Single-domain antibody variants against a divalent cation tolerance protein

The target was the divalent cation tolerance protein from Actinomycetes.

Target sequence: MDTEVVEVVVTGPDAGWLAGYTRTLVEERLAACGHQLTAIRSVYRWEGAVHDDPEARVALHTRRSLVPALVARTRELHPYDVPCVLAVPVVGGDPDYLRWVLTETREPETREPETREPETGDP

Starting nanobody (VHH), numbered sequentially along the chain: QLQLVESGGGLVQAGGSLRLSCTASGSTSPVGWFRQGPGKEREFVAYINKKGDTTYYADSVKGRFTISRDNAKNTLYLQMNSLKSEDTAVYYCAANLEGRPFGLVWGKGTRVTVSS

Structure prediction before any mutation:
């Protein structure tokens, strides 16, 4: 089954931009780390044509509960209108590495009770 | 149609300054500056997010270049100070297109030549 860790893949227009982006996410503890690949080529269809652009790619490791926040932050920072930001489940790995990822990322906030309850039946 | 018009390029002595501008027409906003030097690949120079509160710079230009935007005019600026011969390039404004998942659109570029 899946762990609490995910790999988030992000592409961008340039390695320099992507390095600054990755640093920001790690500093804000939205990701524990990012593994940036050298230049990649992105081949895709847009408006009836196939494009082939040089880009850069990073694989981020973070906790599943942070994916919505990471996506939202990426939309604030990313130069593209529709950025490639995809979360992929991690089904297993070295236990110490997985724990380190969780240690270096923000924990989920305690859920606040809704003001309209209490048909949930809790005390 | 999206149109990007760069201006402000020219010949300048090392140590000098230039200010580039880029005005976009249509429904998209310009987002950054890239450059292509002789015999080199196009490379990132500076980025500013749509809100205007976050900027990134290539290491080679940090402390010398400043990007800014005027959203009312749909215009980016690049203030280039302490210019070096290594800054000689064609400078391209980049913008996104609504709904496009990859890639940027580019202006025709403005030439900056830094003489020693």
């Amino acid at each position: 089954m899946d762990t609490e860790v995910v790999e988030v893949v992000v592409t961008g227009p340039d390695a320099g931009w992507l390095a600054g982006y990755t640093r920001t996410l790690v500093e804000e503890r939205l990701a524990a780390c990012g593994h940036q690949l050298t230049a990649i080529r992105s081949v895709y269809r847009w408006e009836g044509a196939v494009h082939d652009d040089p880009e850069a790619r990073v694989a981020l490791h973070t906790r599943r509960s942070l994916v919505p926040a990471l996506v939202a932050r990426t939309r604030e920072l990313h130069p593209y209108d529709v950025p490639c930001v995809l979360a992929v489940p991690v089904v297993g790995g070295d236990p110490d590495y997985l724990r380190w990822v969780l240690t270096e990322t923000r924990e989920p906030e305690t859920r606040e009770p809704e003001t309209r309850e209490p048909e949930t039946g809790d005390p | 149609q999206l149109q990007l018009v760069e201006s402000g390029g020219g010949l300048v002595q090392a140590g000098g300054s230039l200010r580039l501008s880029c005005t976009a027409s249509g429904s998209t906003s310009p987002v950054g500056w890239f450059r292509q030097g002789p015999g080199k690949e196009r490379e990132f120079v500076a980025y500013i997010n749509k809100k205007g509160d976050t900027t990134y710079y290539a290491d080679s230009v940090k402390g010398r270049f400043t990007i800014s935007r005027d959203n009312a005019k749909n215009t980016l600026y690049l203030q280039m100070n302490s210019l070096k011969s290594e800054d000689t390039a064609v400078y391209y404004c980049a913008a996104n297109l609504e709904g496009r998942p990859f890639g940027l659109v580019w202006g025709k570029g403005t030439r900056v030549t830094v003489s020693s």

Every structure and outcome here was a prediction from a modelled interface, not a measurement.

1. The first variant changed tyrosine 47 to arginine and phenylalanine 102 to tyrosine. Binder Tyr47 had rested against target Trp17, Leu77 and Pro79 and hydrogen-bonded to the Leu77 backbone, while Phe102 had touched target Tyr44 and Cys84. The variant ranked far lower than the starting design, which remained the current lead. No reliable pose emerged, but a charge may have been unwelcome on the nonpolar patch facing position 47.

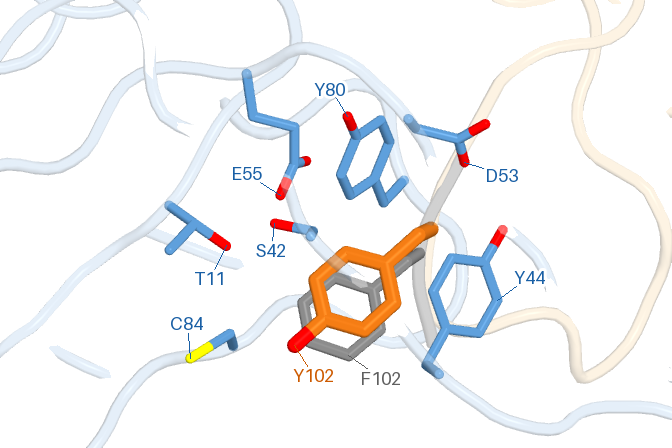
Phenylalanine 102 to tyrosine near target Tyr44 and Cys84, with the old side chain gray, the new one orange and target residues blue. Dashes in these pictures mark polar contacts in a single prediction; the discussion ignores those that don't recur across predictions.

2. Tyrosine 47 to arginine was next combined with arginine 100 to tyrosine and phenylalanine 102 to aspartate. Besides the contacts just described, binder Arg100 had lain against target Trp46, hydrogen-bonded to Tyr44 and paired backbones with Val82. Predicted affinity fell sharply, and the binder could not be placed with confidence. Arg47 was common to both variants so far, but neither isolated it.

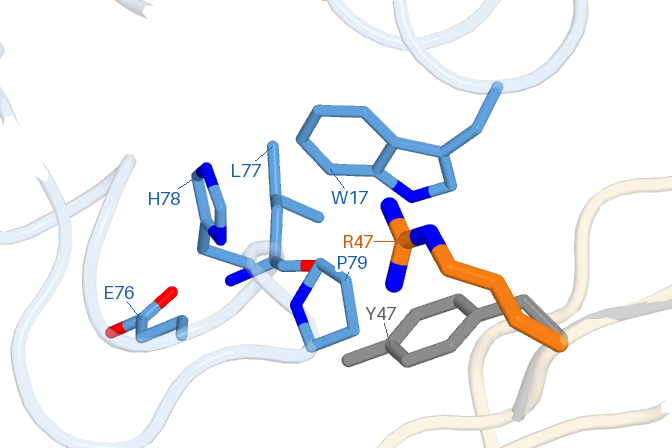
Tyrosine 47 to arginine near target Trp17, Leu77 and Pro79, with the variant laid onto the earlier design's pose.

3. The edits were asparagine 96 to serine and phenylalanine 102 to arginine. Asn96 had only grazed the target loop from Pro79 to Asp81, and Phe102 had touched target Tyr44 and Cys84. This variant ranked far higher and became the current lead. Ser96 hydrogen-bonded to the target Pro79 backbone. Arg102 lay against target Tyr44 and Tyr80, formed a salt bridge with Glu55, and hydrogen-bonded to Thr11 and, through its backbone, Tyr44. Better polar pairing at either site could explain the gain.

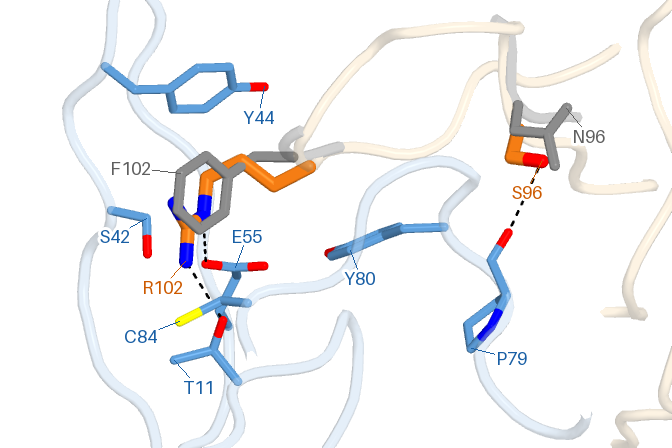
Phenylalanine 102 to arginine and asparagine 96 to serine, with target Thr11, Tyr44, Glu55 and Pro79.

4. This variant changed tyrosine 47 to tryptophan and glycine 103 to phenylalanine. Tyr47 had contacted target Trp17 and Pro79, and the Gly103 backbone had hydrogen-bonded to target Tyr80. Predicted affinity fell. Trp47 additionally reached target Pro13, but Phe103 made only glancing contacts and lacked the backbone bond. Binder Ser96 lost its hydrogen bond and Arg102 its packing against target Glu55 and Tyr80, suggesting that the added bulk displaced the binder loop.

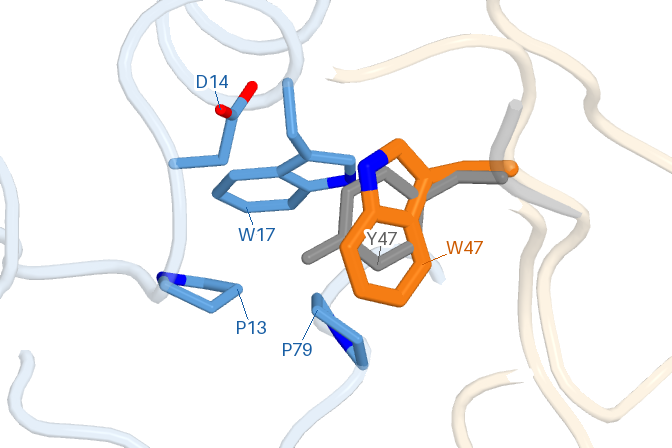
Tyrosine 47 to tryptophan beside target Pro13, Trp17 and Pro79.

5. Tyrosine 56 to lysine came with glutamate 98 to glutamine. Tyr56 had covered Trp17, Gly20 and Tyr21 on a target helix and hydrogen-bonded to Thr24, whereas Glu98 had only brushed target Trp46 and Asp81. The pair ranked far lower. Lys56 kept the hydrogen bond but not the packing. Binder Arg100 gained a salt bridge with target Asp53, but binder Asn49, Ser96 and Gly103 lost hydrogen bonds, so the cost may have been spread across the interface.

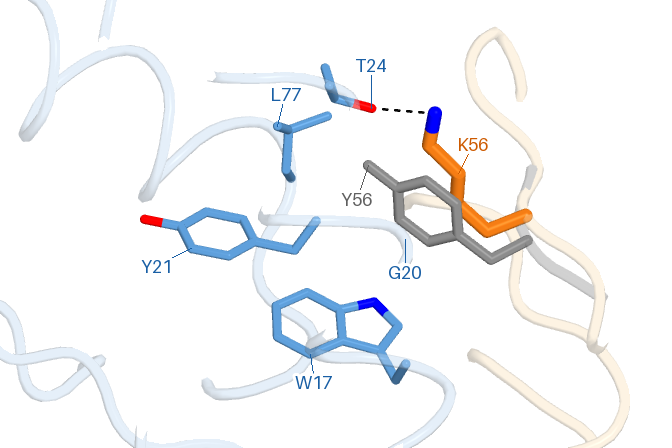
Tyrosine 56 to lysine beside target Trp17, Gly20, Tyr21 and Thr24.

6. The next edits were tyrosine 56 to histidine, facing the same helix, and serine 96 to proline, where the serine had bonded to the target Pro79 backbone. Predicted affinity fell. His56 touched only target Trp17 and Gly20, and Pro96 traded the hydrogen bond for contact with target Tyr80 and Asp81. Binder Asn49 and Gly103 again lost hydrogen bonds. Proline may have constrained the loop unfavorably.

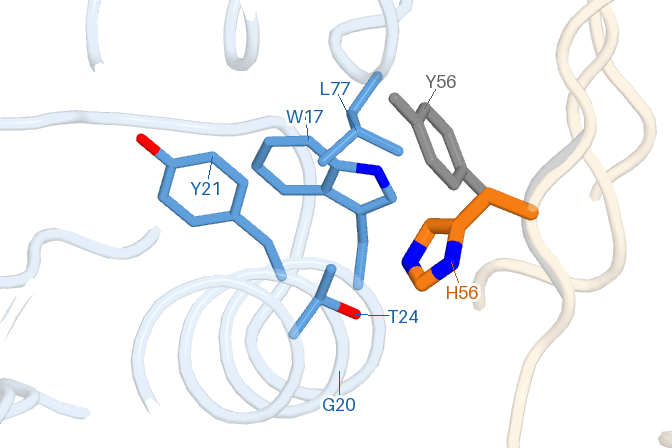
Tyrosine 56 to histidine near target Trp17 and Gly20, with the old binder laid onto the new pose.

7. This variant changed asparagine 49 to methionine and arginine 100 to methionine. Asn49 had hydrogen-bonded to the target Glu76 backbone, and Arg100 had engaged target Tyr44, Trp46 and Val82. It ranked far lower. Met49 touched target Leu77 instead, while Met100 kept the Trp46 and Val82 contacts but not the bond to Tyr44. Methionine plausibly mimicked arginine's nonpolar stem without replacing its polar tip.

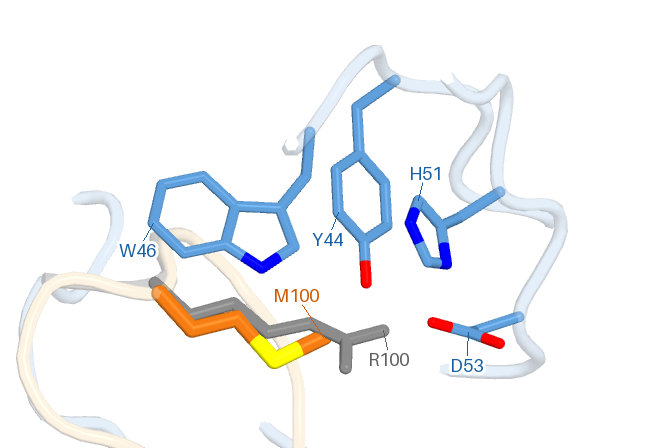
Arginine 100 to methionine among target Tyr44, Trp46, His51 and Asp53.

8. Three edits came together: tyrosine 47 to asparagine, threonine 54 to valine and arginine 102 to glycine. Tyr47 had touched target Trp17 and Pro79, Thr54 had touched target Leu77, and Arg102 had engaged target Thr11, Tyr44, Glu55 and Tyr80. Predicted affinity rose, and all three were carried forward. Asn47 hydrogen-bonded to target Trp17 and the Leu77 backbone, Val54 met target Glu76, and binder Leu97 reached target Trp46. Gly102 made little contact, so the salt bridge appeared dispensable here, perhaps offset by these gains.

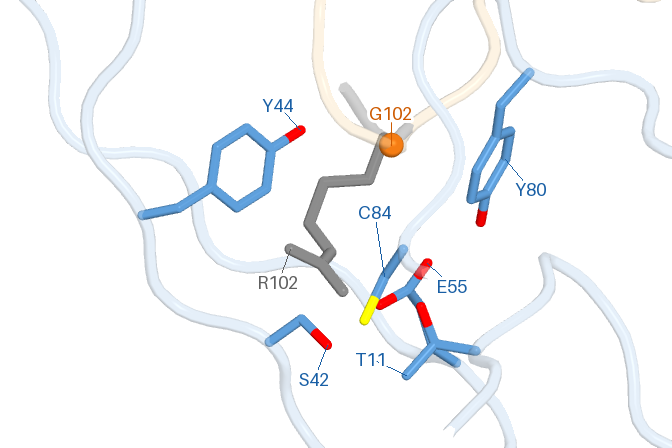
Arginine 102 to glycine near target Thr11, Tyr44, Glu55 and Tyr80.

9. Glycine 102 to serine was paired with glycine 103 to glutamate. Both glycines had merely skimmed the target around Tyr44 and Tyr80. The variant ranked far below the current lead. Ser102 hydrogen-bonded to target Tyr44 and Glu55, but Glu103 pressed against target Asp53. Repulsion between those carboxylates probably outweighed the new bonds.

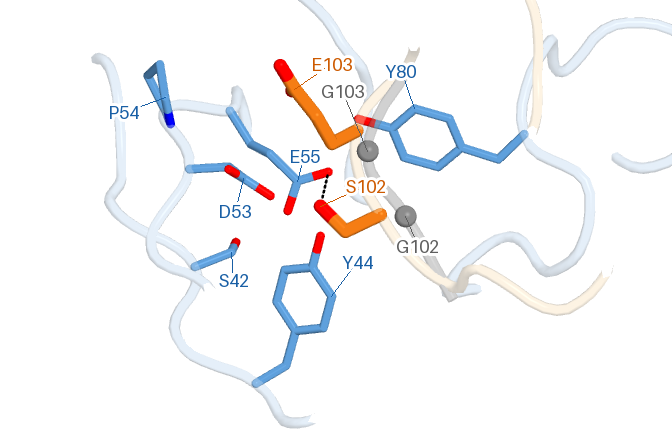
Glycine 102 to serine and glycine 103 to glutamate, with target Tyr44, Asp53 and Glu55.

10. The edits were tyrosine 56 to alanine and glutamate 98 to lysine. Tyr56 had lain against target Trp17 and Gly20 and bonded to the Gly20 and Tyr21 backbones, while Glu98 had scarcely reached target Trp46 and Asp81. This variant ranked higher and became the current lead. Ala56 had no persistent contact, Lys98 stayed peripheral, and the binder Phe44 backbone gained a hydrogen bond to target Asp14. The contacts did not readily explain the gain, although lysine may have suited the acidic surroundings better.

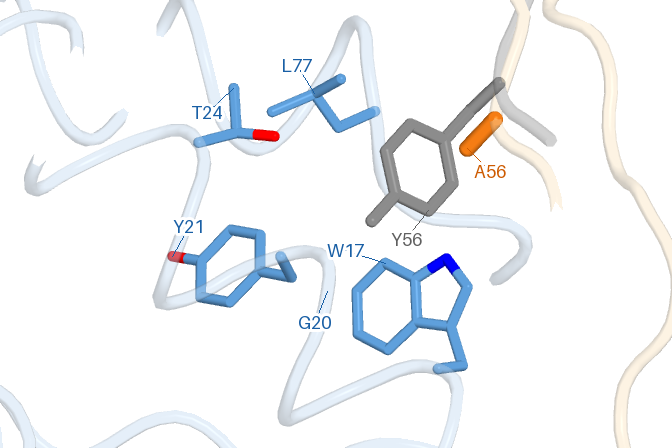
Tyrosine 56 to alanine beside target Trp17, Gly20 and Tyr21.

11. This variant changed valine 31 to alanine and valine 54 to isoleucine. Val31 had touched target Pro79, and Val54 target Glu76 and Leu77. Predicted affinity fell. Ala31 made no lasting contact, Ile54 kept only Glu76, and binder Arg100 lost its backbone pairing with target Val82. Valine's size may have fitted one or both sites better.

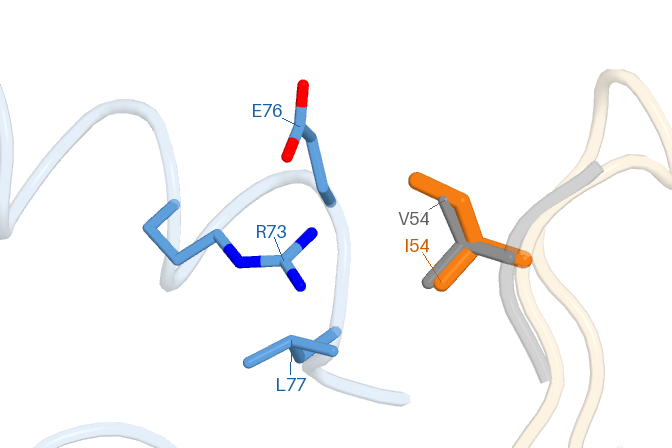
Valine 54 to isoleucine beside target Arg73, Glu76 and Leu77.

12. Serine 96 to tyrosine came with lysine 98 to histidine. Ser96 had sat against target Tyr80, with Lys98 only at the fringe of target Trp46 and Asp81. A steep fall in predicted affinity followed. Without a dependable pose the cause was uncertain, though a tyrosine ring may have been too large for the serine's space.

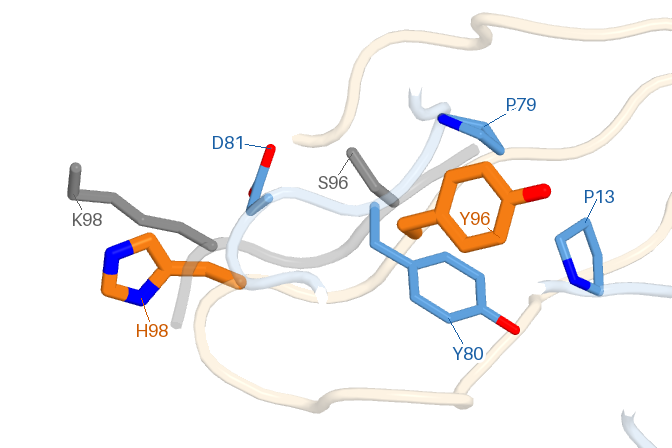
Serine 96 to tyrosine and lysine 98 to histidine, with target Pro79, Tyr80 and Asp81.

13. The edits were asparagine 47 to glycine, arginine 100 to leucine and leucine 104 to tyrosine. Asn47 had bonded to target Trp17 and Leu77, and Leu104 had nestled against target Pro13, Pro79 and Tyr80. Arg100 had held target Tyr44, Trp46 and Val82, by now also hydrogen-bonding to His51 and forming a salt bridge with Asp53. The variant ranked far lower and gave no trustworthy pose. Removing polar side chains at separate sites was a plausible cause.

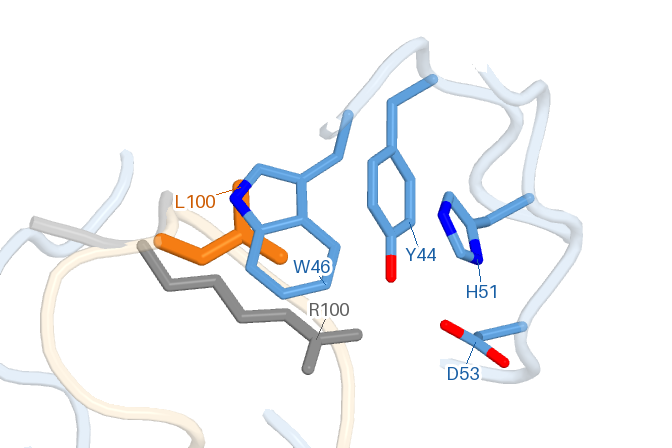
Arginine 100 to leucine among target Tyr44, Trp46, His51 and Asp53.

14. Arginine 100 to leucine was then paired with glycine 103 to aspartate. Arg100 had made the same network, and Gly103 had lightly touched target Tyr44, Asp53, Glu55 and Tyr80. Predicted affinity fell sharply. Leu100 retained only the packing against target Trp46. Asp103 hydrogen-bonded to target Tyr44 but sat near Asp53, so lost polar bonds and charge repulsion probably both contributed.

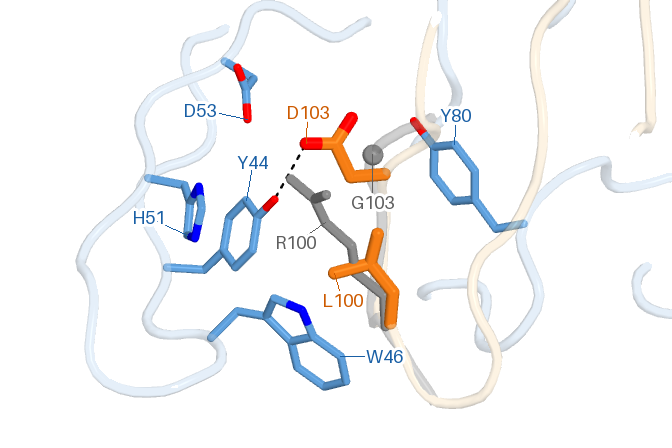
Arginine 100 to leucine and glycine 103 to aspartate, with target Tyr44, Trp46 and Asp53.

15. This variant changed asparagine 47 to threonine, serine 96 to isoleucine and glycine 99 to phenylalanine. Asn47 had bonded to target Trp17 and Leu77, Ser96 had touched target Tyr80, and the Gly99 backbone had bonded to target Trp46 and Asp81. It ranked lower. Phe99 kept those backbone bonds and Ile96 touched Tyr80 and Asp81, but Thr47 lacked the Leu77 bond. Binder Arg100 lost its pairing with target Val82, hinting that larger neighbors shifted the loop.

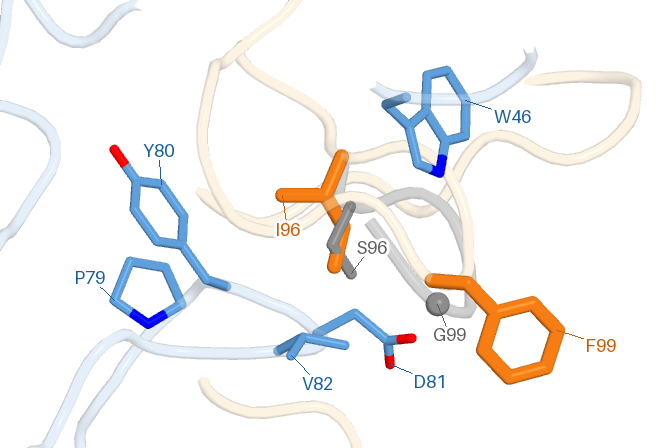
Glycine 99 to phenylalanine and serine 96 to isoleucine, with target Trp46, Tyr80 and Asp81.

16. Glycine 99 to valine accompanied arginine 100 to phenylalanine. Together the old residues had engaged target Tyr44, Trp46, His51, Asp53, Asp81 and Val82. The result ranked far lower. Both replacements made only faint contact, and binder Pro101 came away from target Trp46. A new salt bridge between binder Asp59 and target Arg23 apparently could not compensate for the loosened loop.

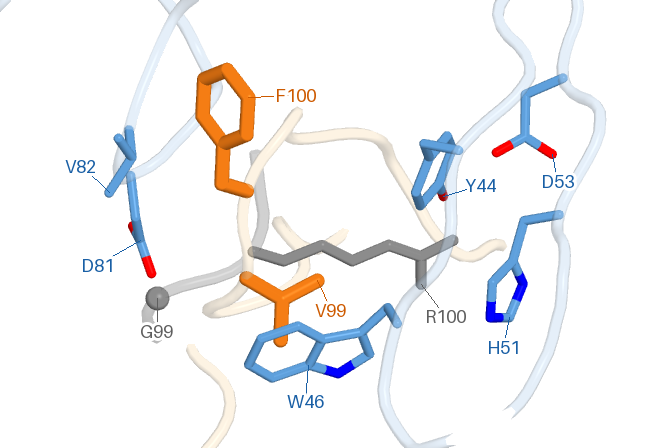
Arginine 100 to phenylalanine and glycine 99 to valine, with target Tyr44, Trp46, Asp81 and Val82.

17. The edits were valine 31 to leucine, arginine 100 to glutamate and proline 101 to histidine. Val31 had touched target Pro79, Arg100 had held its network around target Asp53, and Pro101 had rested against target Trp46 and Val82. Predicted affinity fell steeply, and the model settled on no clear pose. Reversing the charge opposite Asp53 was a likely contributor, though it was not tested alone.

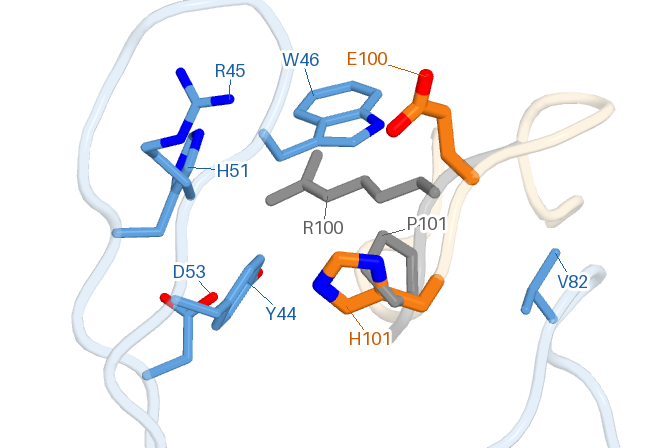
Arginine 100 to glutamate and proline 101 to histidine, with target Trp46, Asp53 and Val82.

18. This variant changed glycine 99 to glutamate and glycine 102 to glutamate. Gly99 had bonded to target Trp46 and Asp81, while Gly102 had grazed target Tyr44, Glu55, Tyr80 and Val82. It ranked lower. Glu99 lost the Trp46 bond. Glu102 gained packing and backbone bonds but lay close to target Glu55, so the added negative charge may have cost more than those contacts returned.

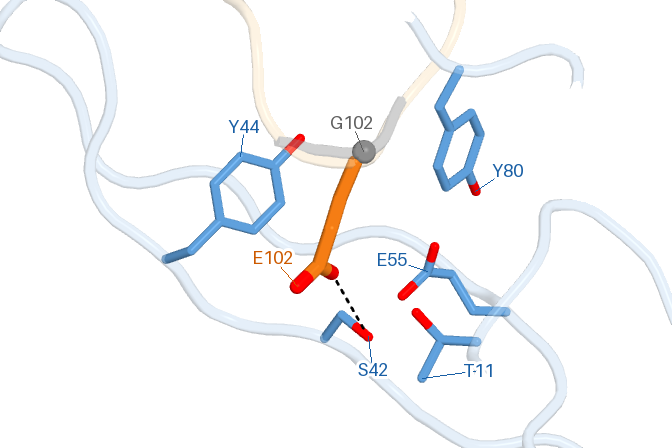
Glycine 102 to glutamate near target Tyr44, Glu55 and Tyr80.

The best design overall was variant 10, which ranked far higher than the start and had a confidently predicted interface. It differed from the start in carrying Asn47, Val54, Ala56, Ser96, Lys98 and Gly102.

Final sequence: QLQLVESGGGLVQAGGSLRLSCTASGSTSPVGWFRQGPGKEREFVANINKKGDVTAYADSVKGRFTISRDNAKNTLYLQMNSLKSEDTAVYYCAASLKGRPGGLVWGKGTRVTVSS

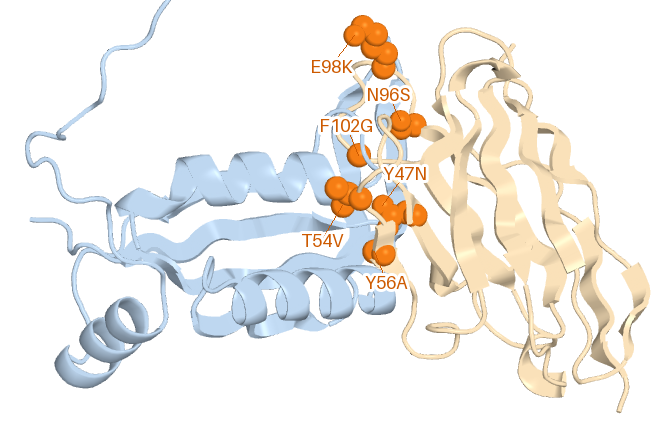
The whole final complex, with the target pale blue, the binder pale orange and side chains that differ from the start as orange spheres.

The predictions favored an interface built around binder residues 96 to 104, although no edit was tested alone. Arginine suited position 100, where it lay against target Trp46, bonded to Tyr44, His51 and Asp53, and paired backbones with Val82. Every variant replacing it ranked far lower. Around it, the predictions favored a small serine at 96 and glycines at 99 and 103, with nonpolar Leu97 and Pro101 against target Trp46, and Leu104 against target Pro13, Pro79 and Tyr80. Position 102 accommodated arginine or glycine.

Outside that loop, the favored design used a short polar asparagine at 47 to bond to target Trp17 and Leu77. Valines at 31 and 54 met the target stretch from Glu76 to Pro79, and phenylalanines at 34 and 44 covered target Pro13, Asp14 and Trp17. Position 56 needed no contact in that design. The predictions disfavored variants with acidic residues at 99, 100, 102 or 103, near target Asp53, Glu55 and Asp81, as well as those with bulky residues at 96, 99 or 103, or with arginine or tryptophan at 47.